User: My target is a phage baseplate plug family protein from Hyphomicrobiales.

Its sequence: MQQILITDAPDQRLSVVMNGQRCTLRMRFNTLADRWFLDLAIDDAPIITGRKMVLNIDLLEPFDLGLGSLFLAAEVEGAQPGRFELPDGSVRLYHATPDEIAAA

My starting antibody Fv: VH: QVQLVQSGAEVKKPGASVKVSCKASGYTFTSHRINWVRQATGQGLEWMGDIRPGSGNTGYAQKFQGRVTMTRNTSISTAYMELSSLRSEDTAVYYCARLTDDFDRNAYAYWGQGTTVTVSS VL: QSVLTQPPSVSAAPGQKVTISCSGSSSNSFFSIVSWYQQLPGTAPKLLIYDNNKRPSGIPDRFSGSKSGTSATLGITGLQTGDEADYYCGTPPIIALKRMVFGGGTKLTVL

This is the structural model for those sequences.
Amino acid sequence: MQQILITDAPDQRLSVVMNGQRCTLRMRFNTLADRWFLDLAIDDAPIITGRKMVLNIDLLEPFDLGLGSLFLAAEVEGAQPGRFELPDGSVRLYHATPDEIAAA
Amino acid sequence: QVQLVQSGAEVKKPGASVKVSCKASGYTFTSHRINWVRQATGQGLEWMGDIRPGSGNTGYAQKFQGRVTMTRNTSISTAYMELSSLRSEDTAVYYCARLTDDFDRNAYAYWGQGTTVTVSS
Amino acid sequence: QSVLTQPPSVSAAPGQKVTISCSGSSSNSFFSIVSWYQQLPGTAPKLLIYDNNKRPSGIPDRFSGSKSGTSATLGITGLQTGDEADYYCGTPPIIALKRMVFGGGTKLTVL
Repeated sequence: MQQILITDAPDQRLSVVMNGQRCTLRMRFNTLADRWFLDLAIDDAPIITGRKMVLNIDLLEPFDLGLGSLFLAAEVEGAQPGRFELPDGSVRLYHATPDEIAAA
Repeated sequence: QVQLVQSGAEVKKPGASVKVSCKASGYTFTSHRINWVRQATGQGLEWMGDIRPGSGNTGYAQKFQGRVTMTRNTSISTAYMELSSLRSEDTAVYYCARLTDDFDRNAYAYWGQGTTVTVSS
Repeated sequence: QSVLTQPPSVSAAPGQKVTISCSGSSSNSFFSIVSWYQQLPGTAPKLLIYDNNKRPSGIPDRFSGSKSGTSATLGITGLQTGDEADYYCGTPPIIALKRMVFGGGTKLTVL
């Protein structure tokens, strides 16, 4: 299981390998919704646009991509995925491969 | 209104196989996983695995790996769970279940009525 | 393997309040979402509480849920004889959010 590190920027792009696939994550904080949103591209092909970043769900669940699970977890009990809680690590973004999920 | 309707009770001998069906209605069958949960008499609930009906992709609990097969027929909105090499310990009620409509929730809001499988000699 | 511990039974008289606990182990590194299920004798489980403390439509407010740390509690007030059932907590393991792990169940007897 790997932690995906978030910078203190309200709109950012990250390159990450998920289950052997080169992916680009874009995370955008919407101040009106008070929420982070996720975009995902696989090998620069857009796959996900505007996924709400909510705690303790598999953010990839509806899309069946074979990448494993991508999820937010609170490091501090009661923390919510707000504008600054993601960058400061109070809420963290994790990826688990299908093999790691099967072994859990 | 979401509804899951399962096949009827089965009596099997040890070493046989059983295949339980779960017919879904009231939603787009391919949009949600079907989960299988069993309950031995007087015992708790045990998750067995799931299937994504659109792709046919499955995930099994390690305990059942090699003995369970989950399939579906999308044209009739039906999921199947087959358990092989049956033992007396497999005597249980088998349920299919689906999560809430909100993908942001991890709770089983919809359950089939259950299928009793009895394994006896 | 269950990682959730529930008392095997609880009992109380009609009209009283009861609580049912659900405790996660340290091997469950993230115990953050709990759901509760009622199973009346001879029936399928029914969802009572999701997302720790939320009730689906049709569940009366005398059923309540709470969570603190690795412990969750189902509360039932105004007990009725029809509440006599088995009660299960469930949580997805953090690394395998596609799964559900259930507690061993609690038999509620209404005397």

What is the site like?

Advisor: It spans strands, loops and helices, mixing charged residues such as Arg51, Glu61 and Asp64 with nonpolar ones such as Ile57 and Phe71. Antibody residues carry HC or LC for heavy or light chain; unprefixed residues are the target's. Numbering is sequential along each chain. All structures and outcomes here come from computation, not measurement.

User: Where does a mutant with tryptophan in place of LC Ile94 and histidine in place of LC Lys98 stand relative to the start?

Advisor: Far ahead in predicted binding, so it becomes the incumbent, the base for further mutations. In CDR-L3, LC Ile94 rests on Phe71, whereas the broad tryptophan ring reaches Met1, Ala73 and Tyr94. The lysine grazes Asp58, Glu61 and Ser69; the histidine grazes Ile101. Burying more nonpolar surface may help, but this comparison cannot divide the credit.

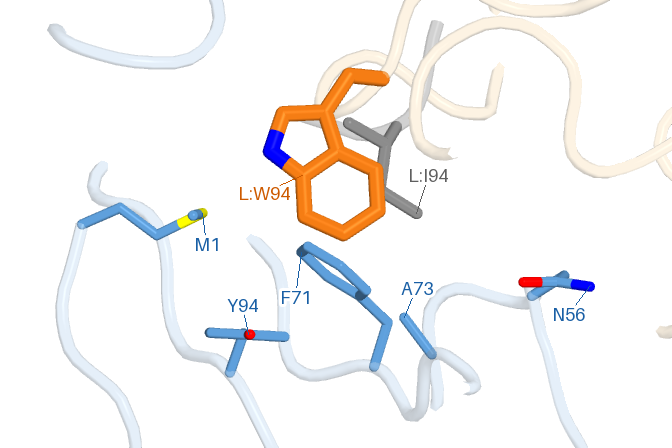
Tryptophan (orange) in place of LC Ile94 (gray), with target residues including Met1, Phe71, Ala73 and Tyr94 in blue. Here and below, any dashes link polar atoms that lie close in one sampled model; the discussion ignores those that don't recur across predictions.

User: Is binding gained or reduced with valine in place of LC Pro93?

Advisor: Gained, by prediction, and valine joins the incumbent. Proline makes no lasting contact, and valine only brushes Ala104, but nearby LC Ile95 gains a backbone hydrogen bond to Ser69. Removing proline's constraint may let the loop settle better.

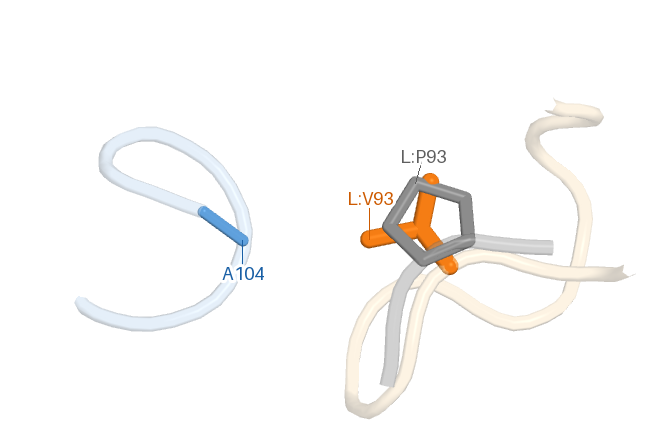
Valine in place of LC Pro93, with target Ala104.

User: Is tyrosine in place of HC Ser55 deleterious to binding?

Advisor: Yes, it is predicted to be, so serine stays. This CDR-H2 serine hydrogen-bonds to Asp64, whereas tyrosine merely lies against it, and some CDR-L3 contacts disappear. A small hydroxyl side chain probably suits the carboxylate better than a bulky ring.

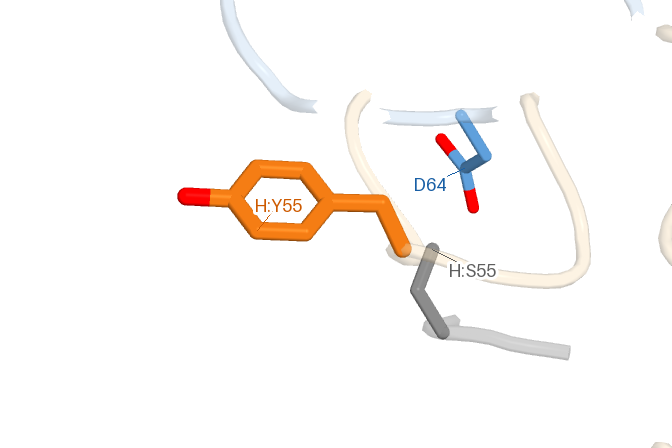
Tyrosine in place of HC Ser55, with target Asp64.

User: How does threonine in place of HC Asn106, with asparagine in place of LC Leu97, compare with the incumbent?

Advisor: It falls far behind in the predictions. HC Asn106, in CDR-H3, hydrogen-bonds to the Asn56 backbone and leans on Ile57; threonine only skims Ile57. LC Leu97 nestles against Ile57, Asp58 and Phe71, while its replacement makes glancing contacts and misses Phe71. Either loss could matter.

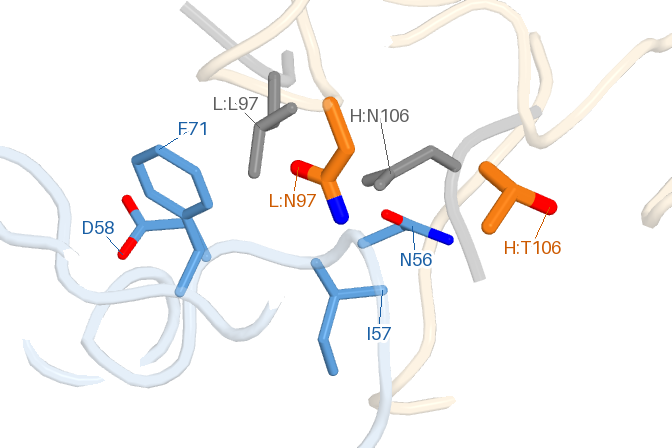
Threonine in place of HC Asn106 and asparagine in place of LC Leu97, with target Asn56, Ile57, Asp58 and Phe71.

User: Is binding gained or reduced with asparagine in place of LC Leu97 alone?

Advisor: Greatly reduced, as modelled, even without the HC mutation. Asparagine keeps Ile57 and hydrogen-bonds to the Asp58 backbone, but loses Phe71. The polar amide apparently cannot replace leucine's hydrophobic packing.

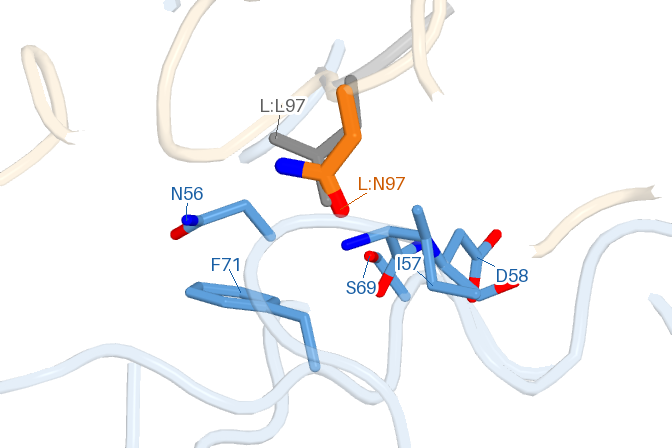
Asparagine in place of LC Leu97, with target Ile57, Asp58 and Phe71.

User: Is it deleterious to put tyrosine in place of HC Arg105 and tryptophan in place of LC Ala96?

Advisor: Yes, severely, in the predictions. Tyrosine, like arginine, hardly reaches Ile57. Where alanine grazes Ile101, tryptophan presses on Met1, Asp58, Ser69, Phe71 and Ile101. However, LC Trp94 loses Phe71 and Ala73, both of which it contacts in the incumbent, and LC Ile95 loses its Ser69 bond. The new ring may crowd out its neighbours, though its effect is not isolated.

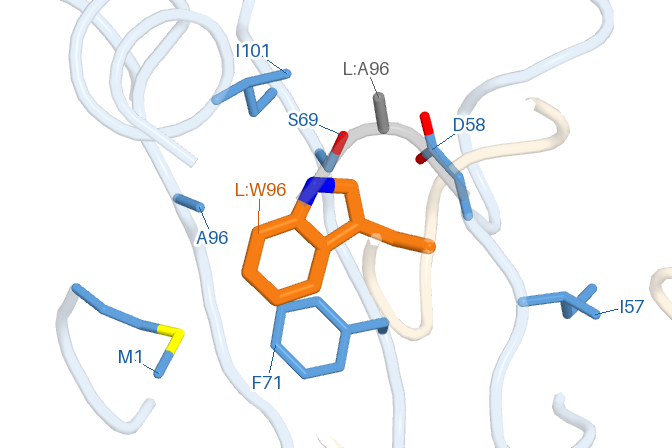
Tryptophan in place of LC Ala96, with the old binder overlaid on the new pose and target Met1, Asp58, Ser69, Phe71 and Ile101.

User: Where does tyrosine in place of LC Arg99 stand against the incumbent?

Advisor: Far behind in computed binding. This CDR-L3 arginine lightly touches Ile101, Ala102 and Ala104 at the target's C-terminal end, and tyrosine holds no stable contact. Such faint contacts do not explain so large a drop.

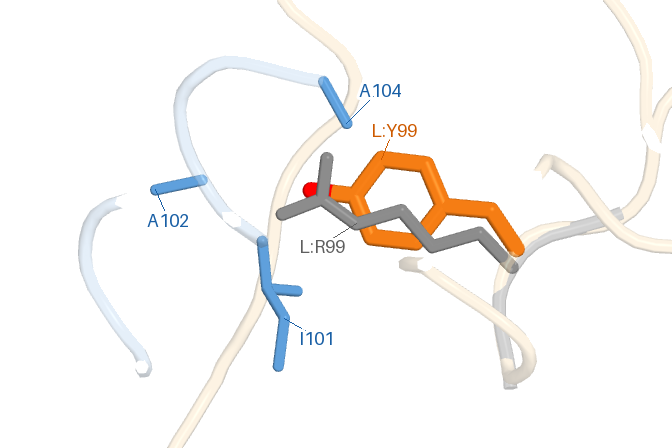
Tyrosine in place of LC Arg99, with target Ile101, Ala102 and Ala104.

User: Does binding rise or fall with asparagine in place of HC Arg52?

Advisor: It is expected to fall steeply. This CDR-H2 arginine forms salt bridges with Glu61 and Asp64 and hydrogen-bonds to the Glu61 backbone. Short, neutral asparagine just brushes Asp64. New contacts elsewhere apparently cannot make up for the lost charge and reach.

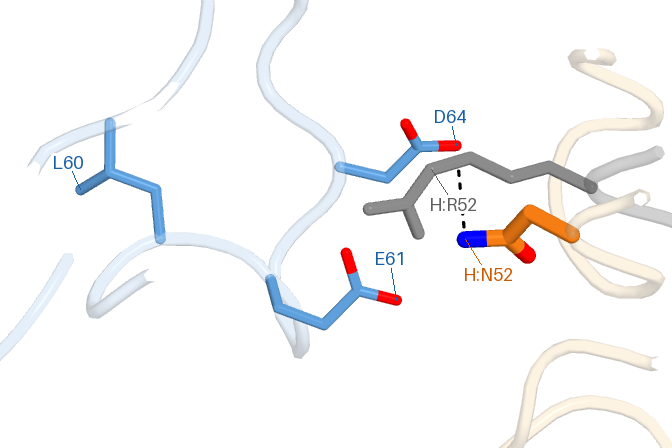
Asparagine in place of HC Arg52, with target Leu60, Glu61 and Asp64.

User: Is glycine in place of LC Arg99 deleterious?

Advisor: Yes, the predicted loss is large. Arginine sits near the target's C-terminus, but the glycine mutant cannot be placed reliably on the target, so its contacts offer no explanation.

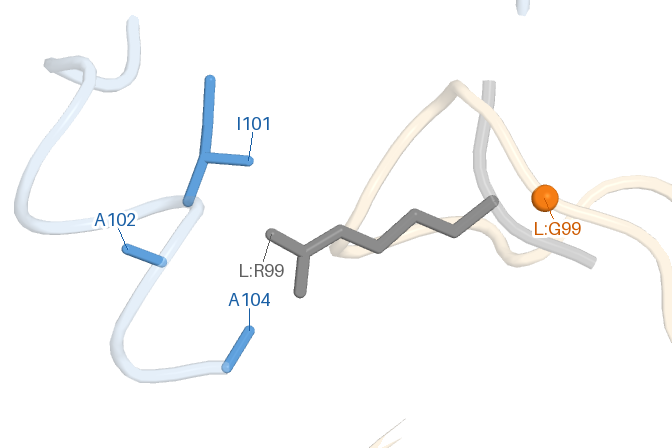
Glycine in place of LC Arg99, with target Ile101, Ala102 and Ala104.

User: Where does a mutant with proline in place of HC Arg52 and glycine in place of HC Leu99 rank?

Advisor: Far behind the incumbent, by prediction. Proline rests on Asp64 but offers none of arginine's salt bridges. HC Leu99, in CDR-H3, only grazes Glu61, and glycine loses even that. Lost charge pairing fits the asparagine result at HC position 52, although either mutation could also disturb its loop.

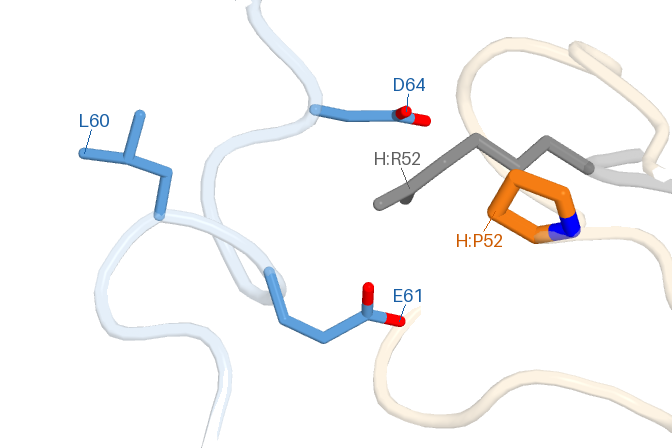
Proline in place of HC Arg52, with target Leu60, Glu61 and Asp64.

User: Is binding gained or reduced with proline in place of LC Arg99?

Advisor: Sharply reduced in the predictions, with the arrangement too uncertain to compare against arginine's light contacts. Since tyrosine, glycine and proline all fare badly, arginine may supply useful charge or support the loop's shape.

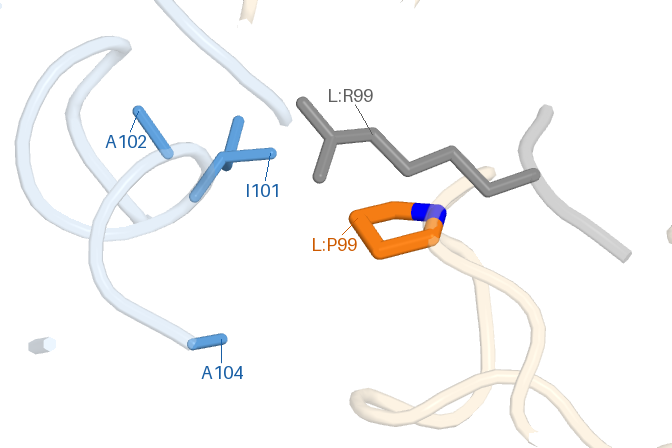
Proline in place of LC Arg99, with target Ile101, Ala102 and Ala104.

User: Is aspartate in place of HC Phe103, together with serine in place of LC Leu97, deleterious?

Advisor: Yes, strongly so as modelled, and the antibody shifts on the target. HC Phe103, in CDR-H3, covers Glu61 and Pro62 while its backbone hydrogen-bonds to Arg51; aspartate only skirts Arg51 and Lys52. Serine gives up leucine's contacts with Ile57, Asp58 and Phe71. Removing hydrophobic support from both chains plausibly lets the antibody slip.

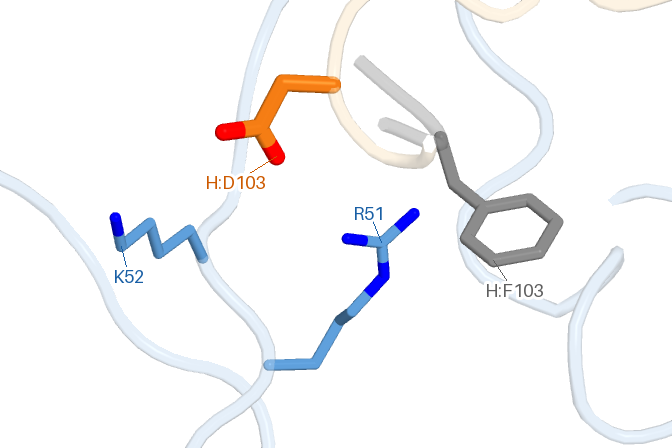
Aspartate in place of HC Phe103, with the old binder overlaid on the new pose and target Arg51 and Lys52.

User: How does valine in place of LC Trp94 compare with the incumbent?

Advisor: It is behind in predicted binding. Tryptophan spans Met1, Phe71, Ala73 and Tyr94, while valine keeps no consistent contact. This single mutation suggests that the patch needs size as well as hydrophobicity.

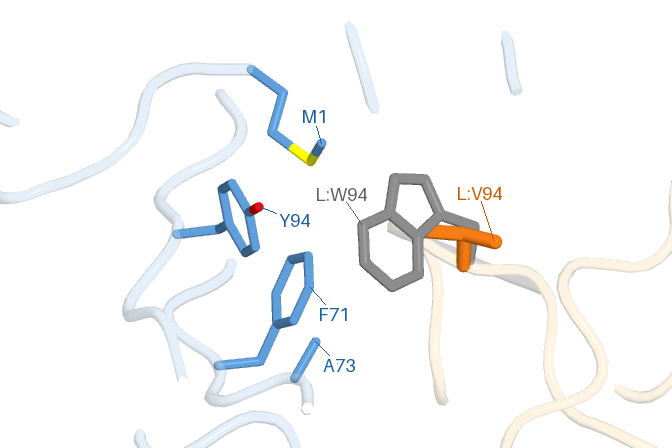
Valine in place of LC Trp94, with target Met1, Phe71, Ala73 and Tyr94.

User: Is binding gained or reduced with histidine in place of HC Arg33 and methionine in place of LC Ala96?

Advisor: Much reduced, by computation. HC Arg33, in CDR-H1, forms a salt bridge with Glu61, and LC Ala96 brushes Ile101. The mutant yields no trustworthy structure of the complex. Histidine, shorter and mostly neutral, would probably lose the bridge, but methionine may share the blame.

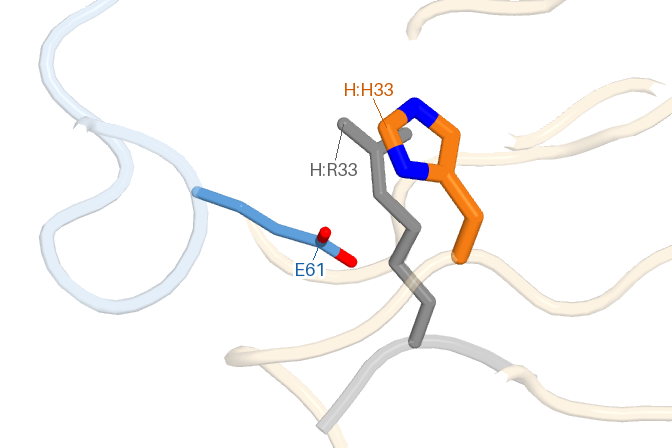
Histidine in place of HC Arg33, with target Glu61.

User: Is lysine in place of HC Arg33 deleterious?

Advisor: Yes, according to the predictions. Lysine preserves the packing and salt bridge with Glu61, yet HC Phe103 and HC Asp104 lose their bonds to Arg51. Arginine's broad guanidinium group may help position CDR-H3 in a way that charge alone cannot.

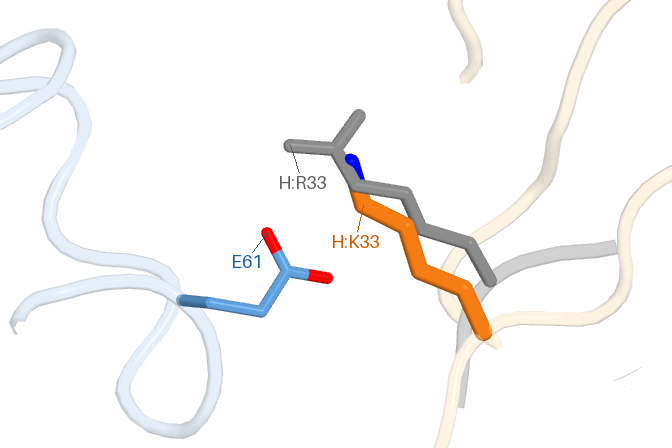
Lysine in place of HC Arg33, with target Glu61.

User: Where does threonine in place of HC Arg105 stand relative to the incumbent?

Advisor: Ahead in predicted binding, so it is carried forward. Both side chains merely graze Ile57, leaving the gain unexplained by contacts. A smaller, uncharged residue might suit a loop that approaches Arg51 and Lys52.

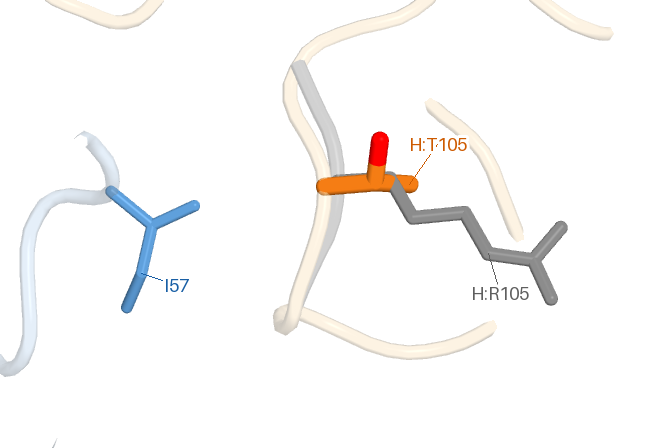
Threonine in place of HC Arg105, with target Ile57.

User: Does binding rise or fall with alanine in place of LC Leu97?

Advisor: It is predicted to fall, so leucine remains. Alanine retains Ile57 but loses Asp58 and Phe71, and LC Phe30 comes away from Asn56. A methyl group seems too small to fill this space.

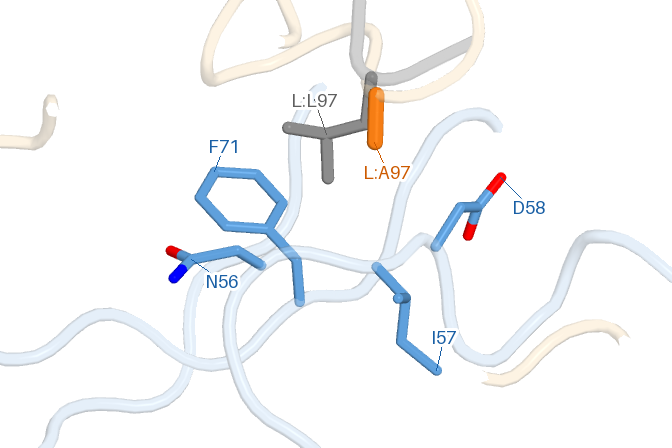
Alanine in place of LC Leu97, with target Asn56, Ile57, Asp58 and Phe71.

User: Is serine in place of HC Arg52, with histidine in place of LC Leu97, deleterious?

Advisor: Yes, the computed penalty is large. Serine forfeits the salt bridges to Glu61 and Asp64, scarcely reaching the latter. Histidine keeps Ile57 and Phe71 and trades Asp58 for Asn56. The lost bridges are the likelier cause, though histidine's effect is not separated.

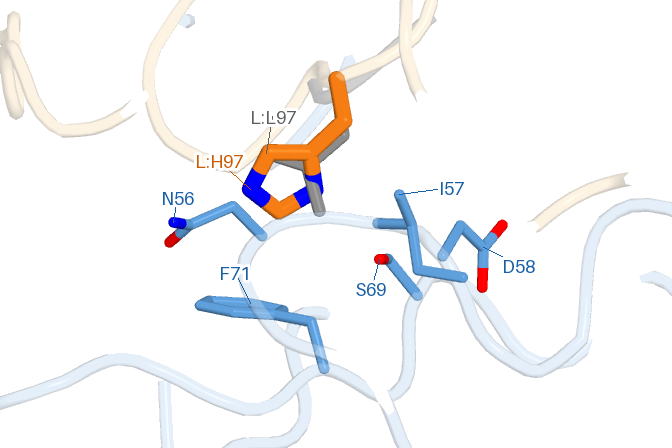
Histidine in place of LC Leu97, with target Asn56, Ile57, Asp58 and Phe71.

User: Which design is best overall?

Advisor: The incumbent with LC Val93, LC Trp94, LC His98 and HC Thr105. It is predicted to bind far better than the start, and its interface is modelled with confidence.

Its sequence: VH: QVQLVQSGAEVKKPGASVKVSCKASGYTFTSHRINWVRQATGQGLEWMGDIRPGSGNTGYAQKFQGRVTMTRNTSISTAYMELSSLRSEDTAVYYCARLTDDFDTNAYAYWGQGTTVTVSS VL: QSVLTQPPSVSAAPGQKVTISCSGSSSNSFFSIVSWYQQLPGTAPKLLIYDNNKRPSGIPDRFSGSKSGTSATLGITGLQTGDEADYYCGTPVWIALHRMVFGGGTKLTVL

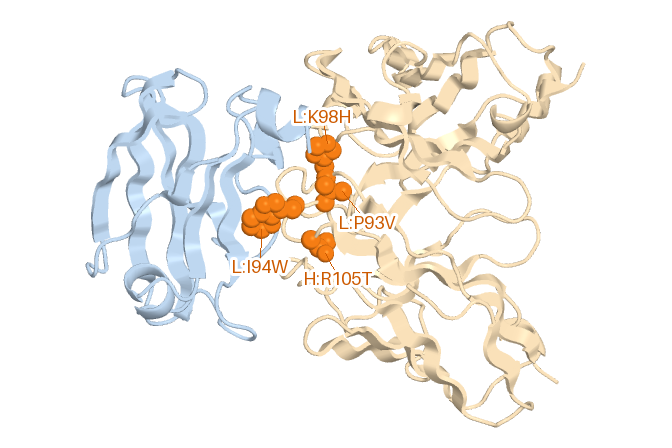
The whole final complex, with the target pale blue, the binder pale orange and side chains that differ from the start as orange spheres.

User: What does this target want from a binder?

Advisor: The predictions favor arginines at HC positions 33 and 52 facing the acidic patch of Glu61 and Asp64, with a small hydroxyl at HC position 55. In CDR-H3, the favored design lays HC Phe103 over Glu61 and Pro62, pairs HC Asp104 with Arg51 and Lys52, and bonds HC Asn106 to Asn56, though none of these is varied alone. Threonine is preferred to arginine at HC position 105.

Around Phe71, they favor well-fitted hydrophobic side chains: a large aromatic at LC position 94 and leucine at LC position 97, alongside LC Ile95, with valine rather than proline at LC position 93. They disfavor replacing LC Arg99 despite its sparse contacts, removing the charge of HC Arg52, exchanging HC Arg33 even for lysine, and making LC Leu97 small or polar. Bulk is also disfavored at HC position 55, and possibly at LC position 96, where the evidence comes only from paired mutations.